The target is a cytochrome b5 heme-binding domain-containing protein from Mycena.

Target sequence: MPTAGEKKYPLILPPPQQGINADLDARLSTLPVIRLGELTASDDEDLSHRTLVGLKGYVFDLTTMHKSFESDKPFRNYASKDISYALTKYSTLPEDVNVSGYNDLSPTELETLDNWVSVFLLRFAVVGTLAHTT

Starting nanobody, numbered sequentially along the chain: QVQLVESGGGSVQPGESLRLSCQASGRALSIFITAWYRQAPGKQRELVARIYRDGSTKYGDSAWGRFTISRDNTRNTVYLQMTSLNVEDTAVYYCNGNLLNPRGIFKFSEYWGRGTQVTVSS

Co-folded model of the target and the binder:
Amino acid sequence: MPTAGEKKYPLILPPPQQGINADLDARLSTLPVIRLGELTASDDEDLSHRTLVGLKGYVFDLTTMHKSFESDKPFRNYASKDISYALTKYSTLPEDVNVSGYNDLSPTELETLDNWVSVFLLRFAVVGTLAHTT
Amino acid sequence: QVQLVESGGGSVQPGESLRLSCQASGRALSIFITAWYRQAPGKQRELVARIYRDGSTKYGDSAWGRFTISRDNTRNTVYLQMTSLNVEDTAVYYCNGNLLNPRGIFKFSEYWGRGTQVTVSS
């Protein structure tokens, strides 16, 4: 029988870090292109020791958040996944990660996704771009 | 404090319909992912239906085609319309709400109601 009531799982993002993605537009072509499957098992030596997360074609380094991805936390489903669709839906459910449907989002849904991207760009380094998934 | 209160359960005969209600207090359901789960004696809890903030829906295998989830934001209530009920639908039905903070801080909150019994018997 489930317990009625409330459970809270606070996840404190690091504060904004000035310059963490300085000159990103100019650097994008020099960053690794990462396939979705490589988020969990990258061949790149520098990336193989990091916790990577895909968001709107960027790959972010969330290694500092690794304790938040422990198996008993709802955020565990985000680790090493493309979370674009999940964040657009405000979801931590496992069926909502690695979903390519964000390419078909309405303008309102795209605005939500872009707001999340803005939050990440201030707090996590972009270390690559996601390969096309067609 | 957020509370979820289920109602509308009861005993019915096979083939009949019921509508369950989940009314929230404390916060608007429009900012939640709201779902119905059920648990029959001796079985694991399973998803029946889910409604996302944007109104899109997902159904569990047992409910597909027979049940409809909907949300009324003015009454702060989520409904489960169940039709063509059969004995295998006998269970306690639970309302669940999930909130990921929409302002960019990852704070997850989960809420469960106490459940409402649905019994289908001839």

All structures here are modelled, and every effect on binding is a prediction rather than a measurement.

What do D54->Y and Y111->R do to the starting nanobody? The modelled interaction gets much weaker. The binder's D54 forms a salt bridge with target K89, and its Y111 hydrogen bonds to target E6. Tyrosine cannot supply the first residue's charge, but the mutant has no reliable pose, so the cause stays open.

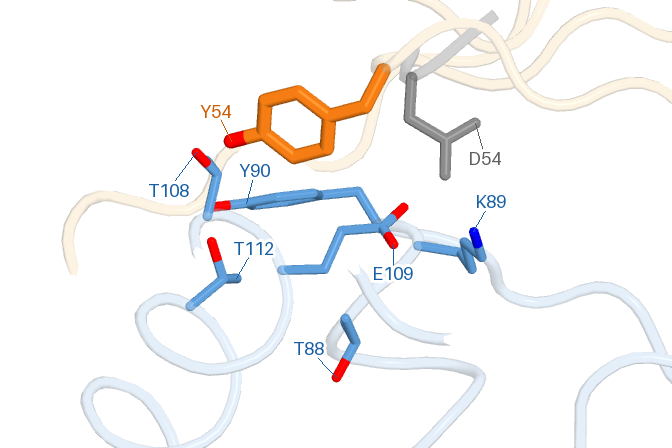
D54->Y near target K89, Y90 and E109, with the old side chain in gray, the new one in orange and target residues in blue. Only one of the repeated predictions is pictured each time, with dashes for its possible hydrogen bonds; the text follows the consensus of the predictions, so the two can differ.

How do N101->S, K107->R and F108->R fare together? They are predicted to be damaging, and the mutant cannot be placed with confidence. N101 only grazes the target, and K107->R keeps a positive charge. The likeliest culprit is F108->R, which puts a charge where a ring lies against target Y9, P74, F75 and T92.

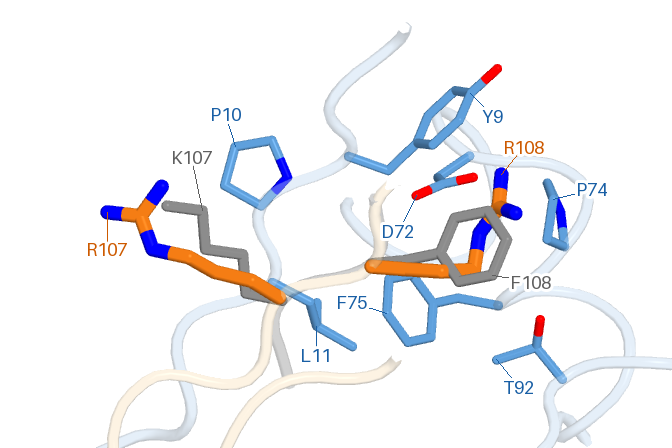
F108->R and K107->R, with target Y9, P74, F75 and T92.

What about I33->F with N101->P? By the model, this mutant is far less likely to bind. I33, in CDR1, rests on target S91, where a ring might be too bulky, while proline could constrain the CDR3 backbone. Without a dependable pose, both ideas are guesses.

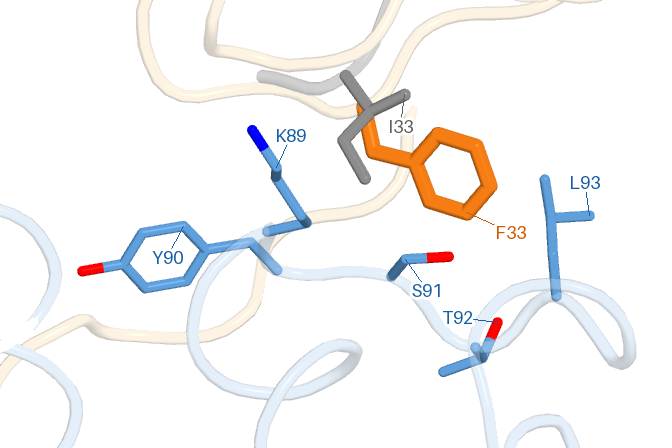
I33->F beside target Y90, S91 and L93.

What if the same positions take I33->L and N101->Y? The modelled interaction gets stronger, and this mutant becomes the incumbent. Leucine keeps the contact with target S91 and also reaches target L93, a good partner for a nonpolar side chain. Y101 merely brushes target W116, as asparagine does. The contacts point toward L33, though neither mutation is tested alone.

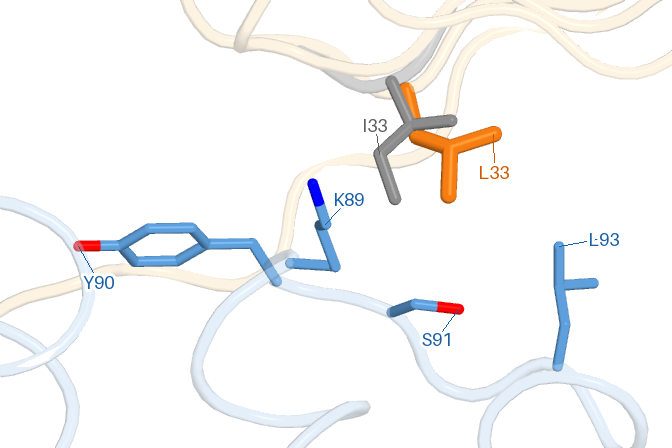
I33->L beside target S91 and L93.

How does the incumbent take D54->R and F108->S? The pair is expected to hurt badly, and no convincing pose emerges. Arginine would replace the attraction to target K89 with a like charge, and serine is too small and polar to cover target P74 and F75 as phenylalanine does.

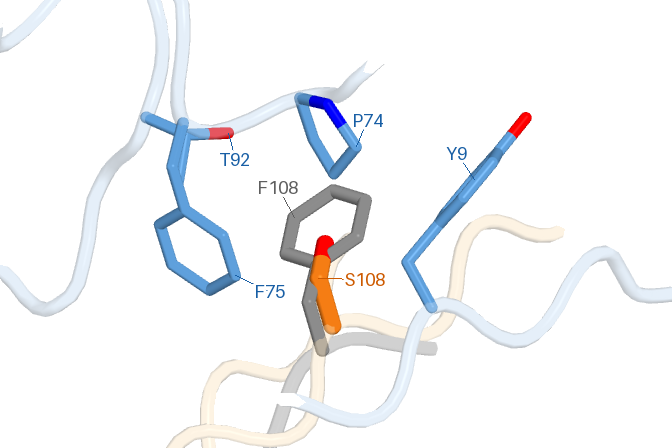
F108->S, with target Y9, P74, F75 and T92.

What happens with R53->W, P102->M and F108->W? Predicted binding weakens, despite some new contacts. W53 hydrogen bonds to the backbone of target T88, and M102 trades proline's contact with target Y90 for W116 and F124. W108, however, holds on to target P74 and F75 while losing Y9, including a backbone hydrogen bond, and T92. The larger ring may fit poorly enough to outweigh the gains.

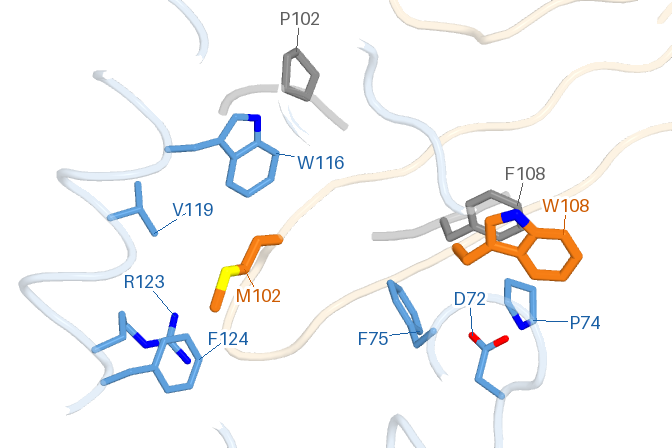
F108->W and P102->M, with target P74, F75, W116 and F124.

Where do F106->V and F108->K lead? They lead to a much weaker modelled interaction, with no trustworthy pose. F106 sits in a hydrophobic pocket that includes target F75, Y78, L87, W116 and F120. Valine would probably leave much of it empty, while lysine brings a charge to the nonpolar patch under position 108.

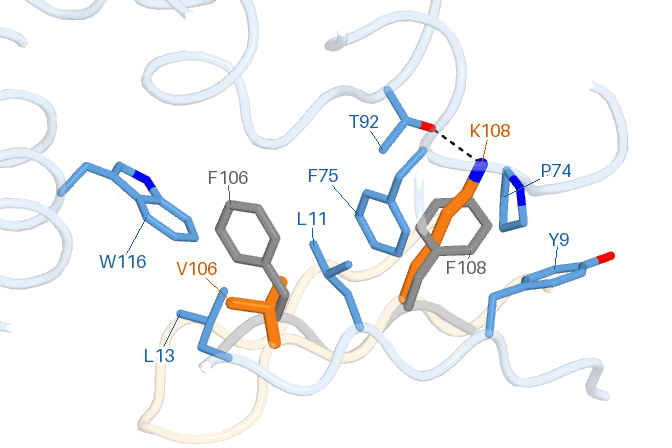
F106->V and F108->K, with target L11, P74, F75 and W116.

What is the effect of D54->T, G104->L and Y111->F? The combination is expected to hurt. T54 touches target E109 but gives up the salt bridge to K89, and F111 stays against target E6 without the hydroxyl to hydrogen bond to it. L104, like glycine, hardly meets the target. The lost polar bonds are a plausible explanation.

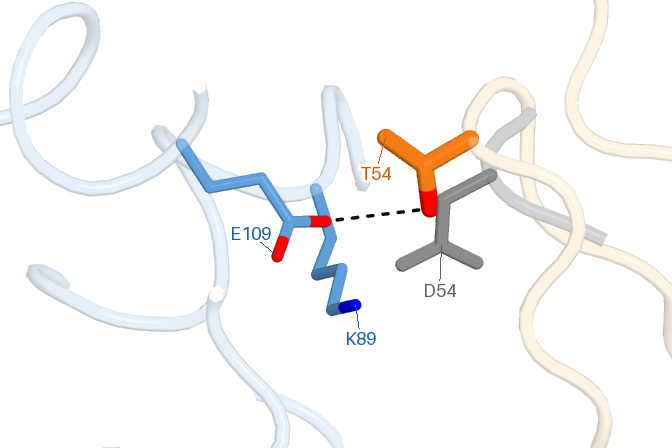
D54->T, with target K89 and E109.

And L33->E with F106->N? This mutant is far less likely to bind, by the model, and its placement is uncertain. Both mutations put polar groups on greasy surfaces: glutamate beside target L93, and asparagine in the aromatic pocket. Burying either would probably mean shedding water for little return.

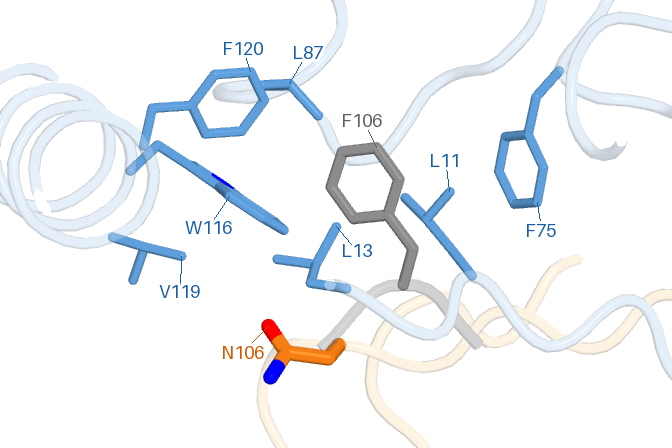
F106->N among target F75, L87, W116 and F120.

What comes of P102->W and Y111->D? They are predicted to be highly advantageous, and the mutant takes over as incumbent. Where proline touches target Y90, tryptophan spreads across W116, V119, R123 and F124, a broad, largely nonpolar surface suited to a big ring. D111 loses the hold on target E6 and finds no stable replacement, so W102 is the likelier source of the gain.

The pose also shifts. The binder's I105 and F106 now reach target M65, while F106 loses its contact with target L13 and its backbone hydrogen bond to L11.

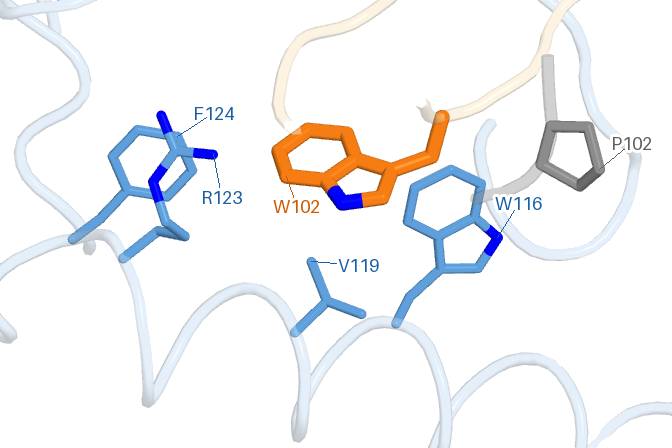
P102->W with target W116, V119, R123 and F124, the old binder overlaid on the new pose.

How do R50->P, D54->S and L100->F compare with this incumbent? The modelled interaction becomes far weaker. F100 adds target L87, S91 and T92 to leucine's contacts with F75 and Y90, but the salt bridges from R50 to target E95 and from D54 to target K89 both vanish. The binder also moves, losing target F124 and M65. Extra packing apparently cannot make up for these losses.

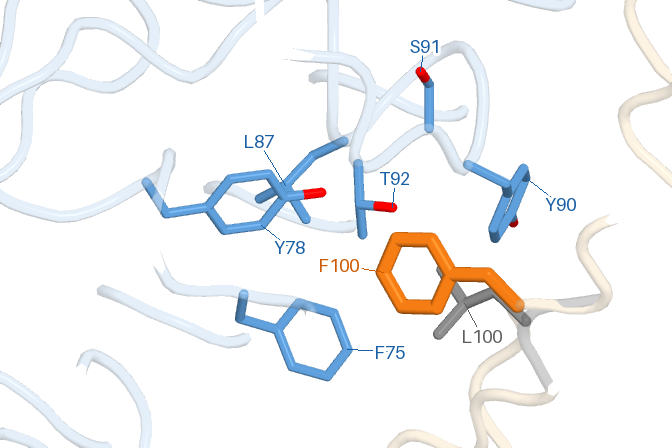
L100->F with target F75, L87, Y90, S91 and T92, the old binder overlaid on the new pose.

What does the model make of L33->I, F106->P and F108->L? It predicts severe damage and settles on no clear pose. Isoleucine is the starting residue at 33, so suspicion falls mainly on CDR3. Proline would restrict the loop and fill little of the pocket, and leucine lacks the flat face that F108 presents to target P74 and F75.

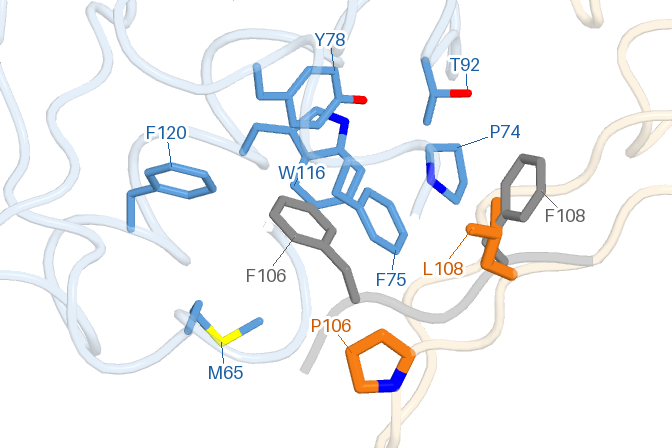
F106->P and F108->L on the earlier design's pose, with target M65, P74, F75 and W116.

What follows from R53->T, D54->V and F106->L? Binding is predicted to drop sharply, with no credible pose to inspect. The CDR2 mutations remove the arginine lying on target Y90 and the charge paired with target K89, while leucine puts a smaller hydrophobe in the pocket. This mutant alone cannot separate those effects.

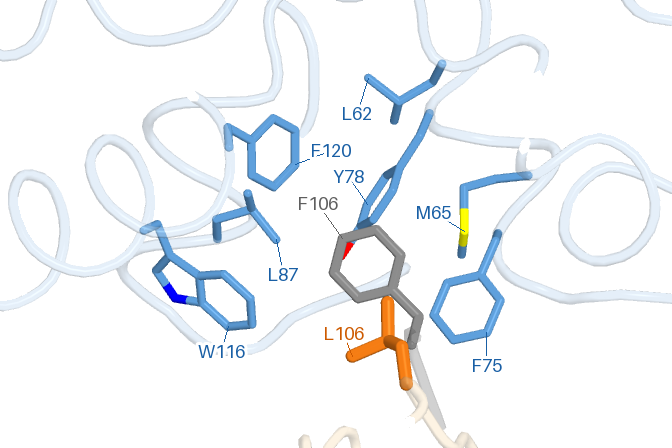
F106->L on the earlier design's pose, with target F75, Y78, L87, W116 and F120.

What if F106->L comes with I105->L and D111->Y? This set is expected to help, and it gives a new incumbent. L106 loses target L87 but keeps M65, F75, Y78, W116 and F120. Nearby, the binder's L100 gains target W116 and its W102 gains F120, as though the smaller residue lets the loop settle more snugly. L105 still rests on target M65, and the restored Y111 makes no lasting contact.

The credit cannot be divided, but leucine is evidently acceptable at 106 in this setting. That makes the CDR2 mutations the stronger suspects in the previous mutant.

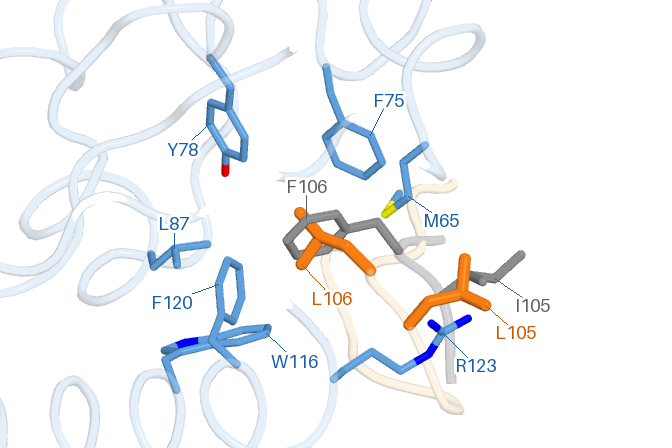
F106->L and I105->L, with target M65, F75, Y78, W116 and F120.

How does the design respond to Y52->W, L100->S and F108->R? It becomes much less likely to bind, by the model, and has no well-defined pose. Y52 lies against target K89 and hydrogen bonds to D96, a bond tryptophan may be unable to reproduce. Serine would withdraw nonpolar cover from target F75, Y90 and W116, and arginine again replaces the ring at 108.

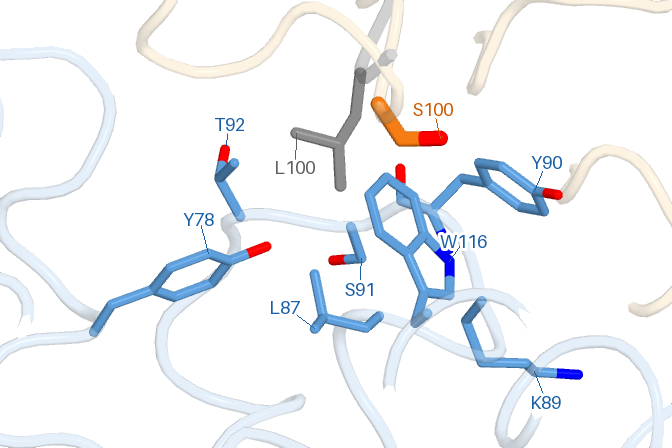
L100->S on the earlier design's pose, with target L87, Y90 and W116.

What about Y101->S and W102->E? The pair is predicted to be very damaging. Position 101 only skims target W116 either way. E102, though, abandons the whole surface that tryptophan covers and touches target Y90 instead. The pose shifts, and the binder's G104 loses its backbone hydrogen bond to target R123. A salt bridge gained between binder K58 and target E95 does not appear to compensate, which supports a central role for W102.

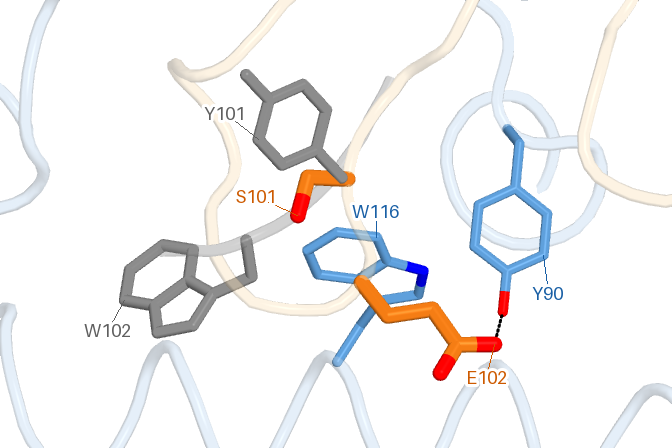
W102->E and Y101->S with target Y90 and W116, the old binder overlaid on the new pose.

What do Y52->N and L106->Q bring? They bring a far weaker modelled interaction and an unresolved pose. Asparagine is probably too short to reach target D96 as tyrosine does. Glutamine is close to leucine in size, but its amide is a poor match for a pocket of aromatic rings and methionine.

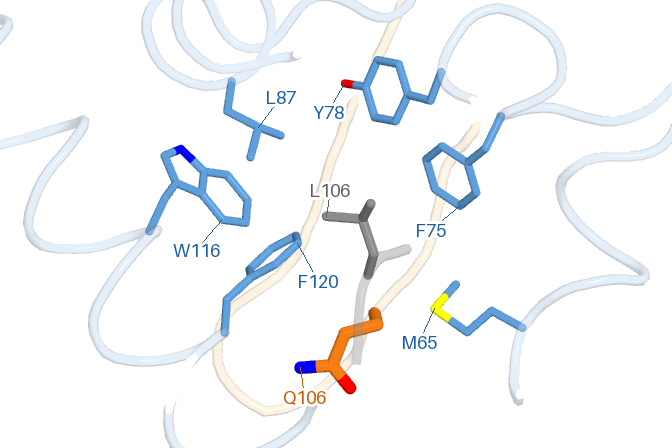
L106->Q on the earlier design's pose, with target M65, F75, Y78, W116 and F120.

The best design overall is the incumbent from the I105->L, F106->L and D111->Y mutant: QVQLVESGGGSVQPGESLRLSCQASGRALSIFLTAWYRQAPGKQRELVARIYRDGSTKYGDSAWGRFTISRDNTRNTVYLQMTSLNVEDTAVYYCNGNLLYWRGLLKFSEYWGRGTQVTVSS

It differs from the start by I33->L, N101->Y, P102->W, I105->L and F106->L. Its interface is modelled with confidence, and it is predicted to bind far better than the starting nanobody.

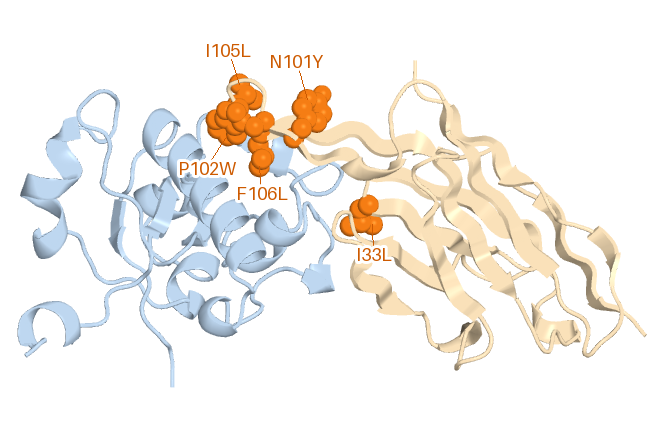
The final complex, with the target in pale blue, the binder in pale orange and side chains that differ from the start as orange spheres.

For this target, the predictions favor a hydrophobic CDR3. That means a large aromatic at binder position 102 for target W116, V119, F120, R123 and F124, and leucine or phenylalanine at 106 for the pocket around target F75, Y78 and W116. Phenylalanine at 108 suits target P74, F75 and T92. Leucines complete the nonpolar surface, with 100 against target F75 and Y90, 105 against M65, and CDR1 position 33 against S91 and L93.

In CDR2, they favor keeping the polar partners: binder R50 for target E95, Y52 for target D96, and D54 and S56 for target K89, with binder R53 resting on target Y90. Binder positions 101 and 111 contribute little direct contact in the final model.

Mutations always come in groups here, so single-position preferences remain inferences. Still, the predictions consistently disfavor mutants that put polar or charged side chains into the hydrophobic CDR3 contacts, replace F108, or remove the negative charge at 54.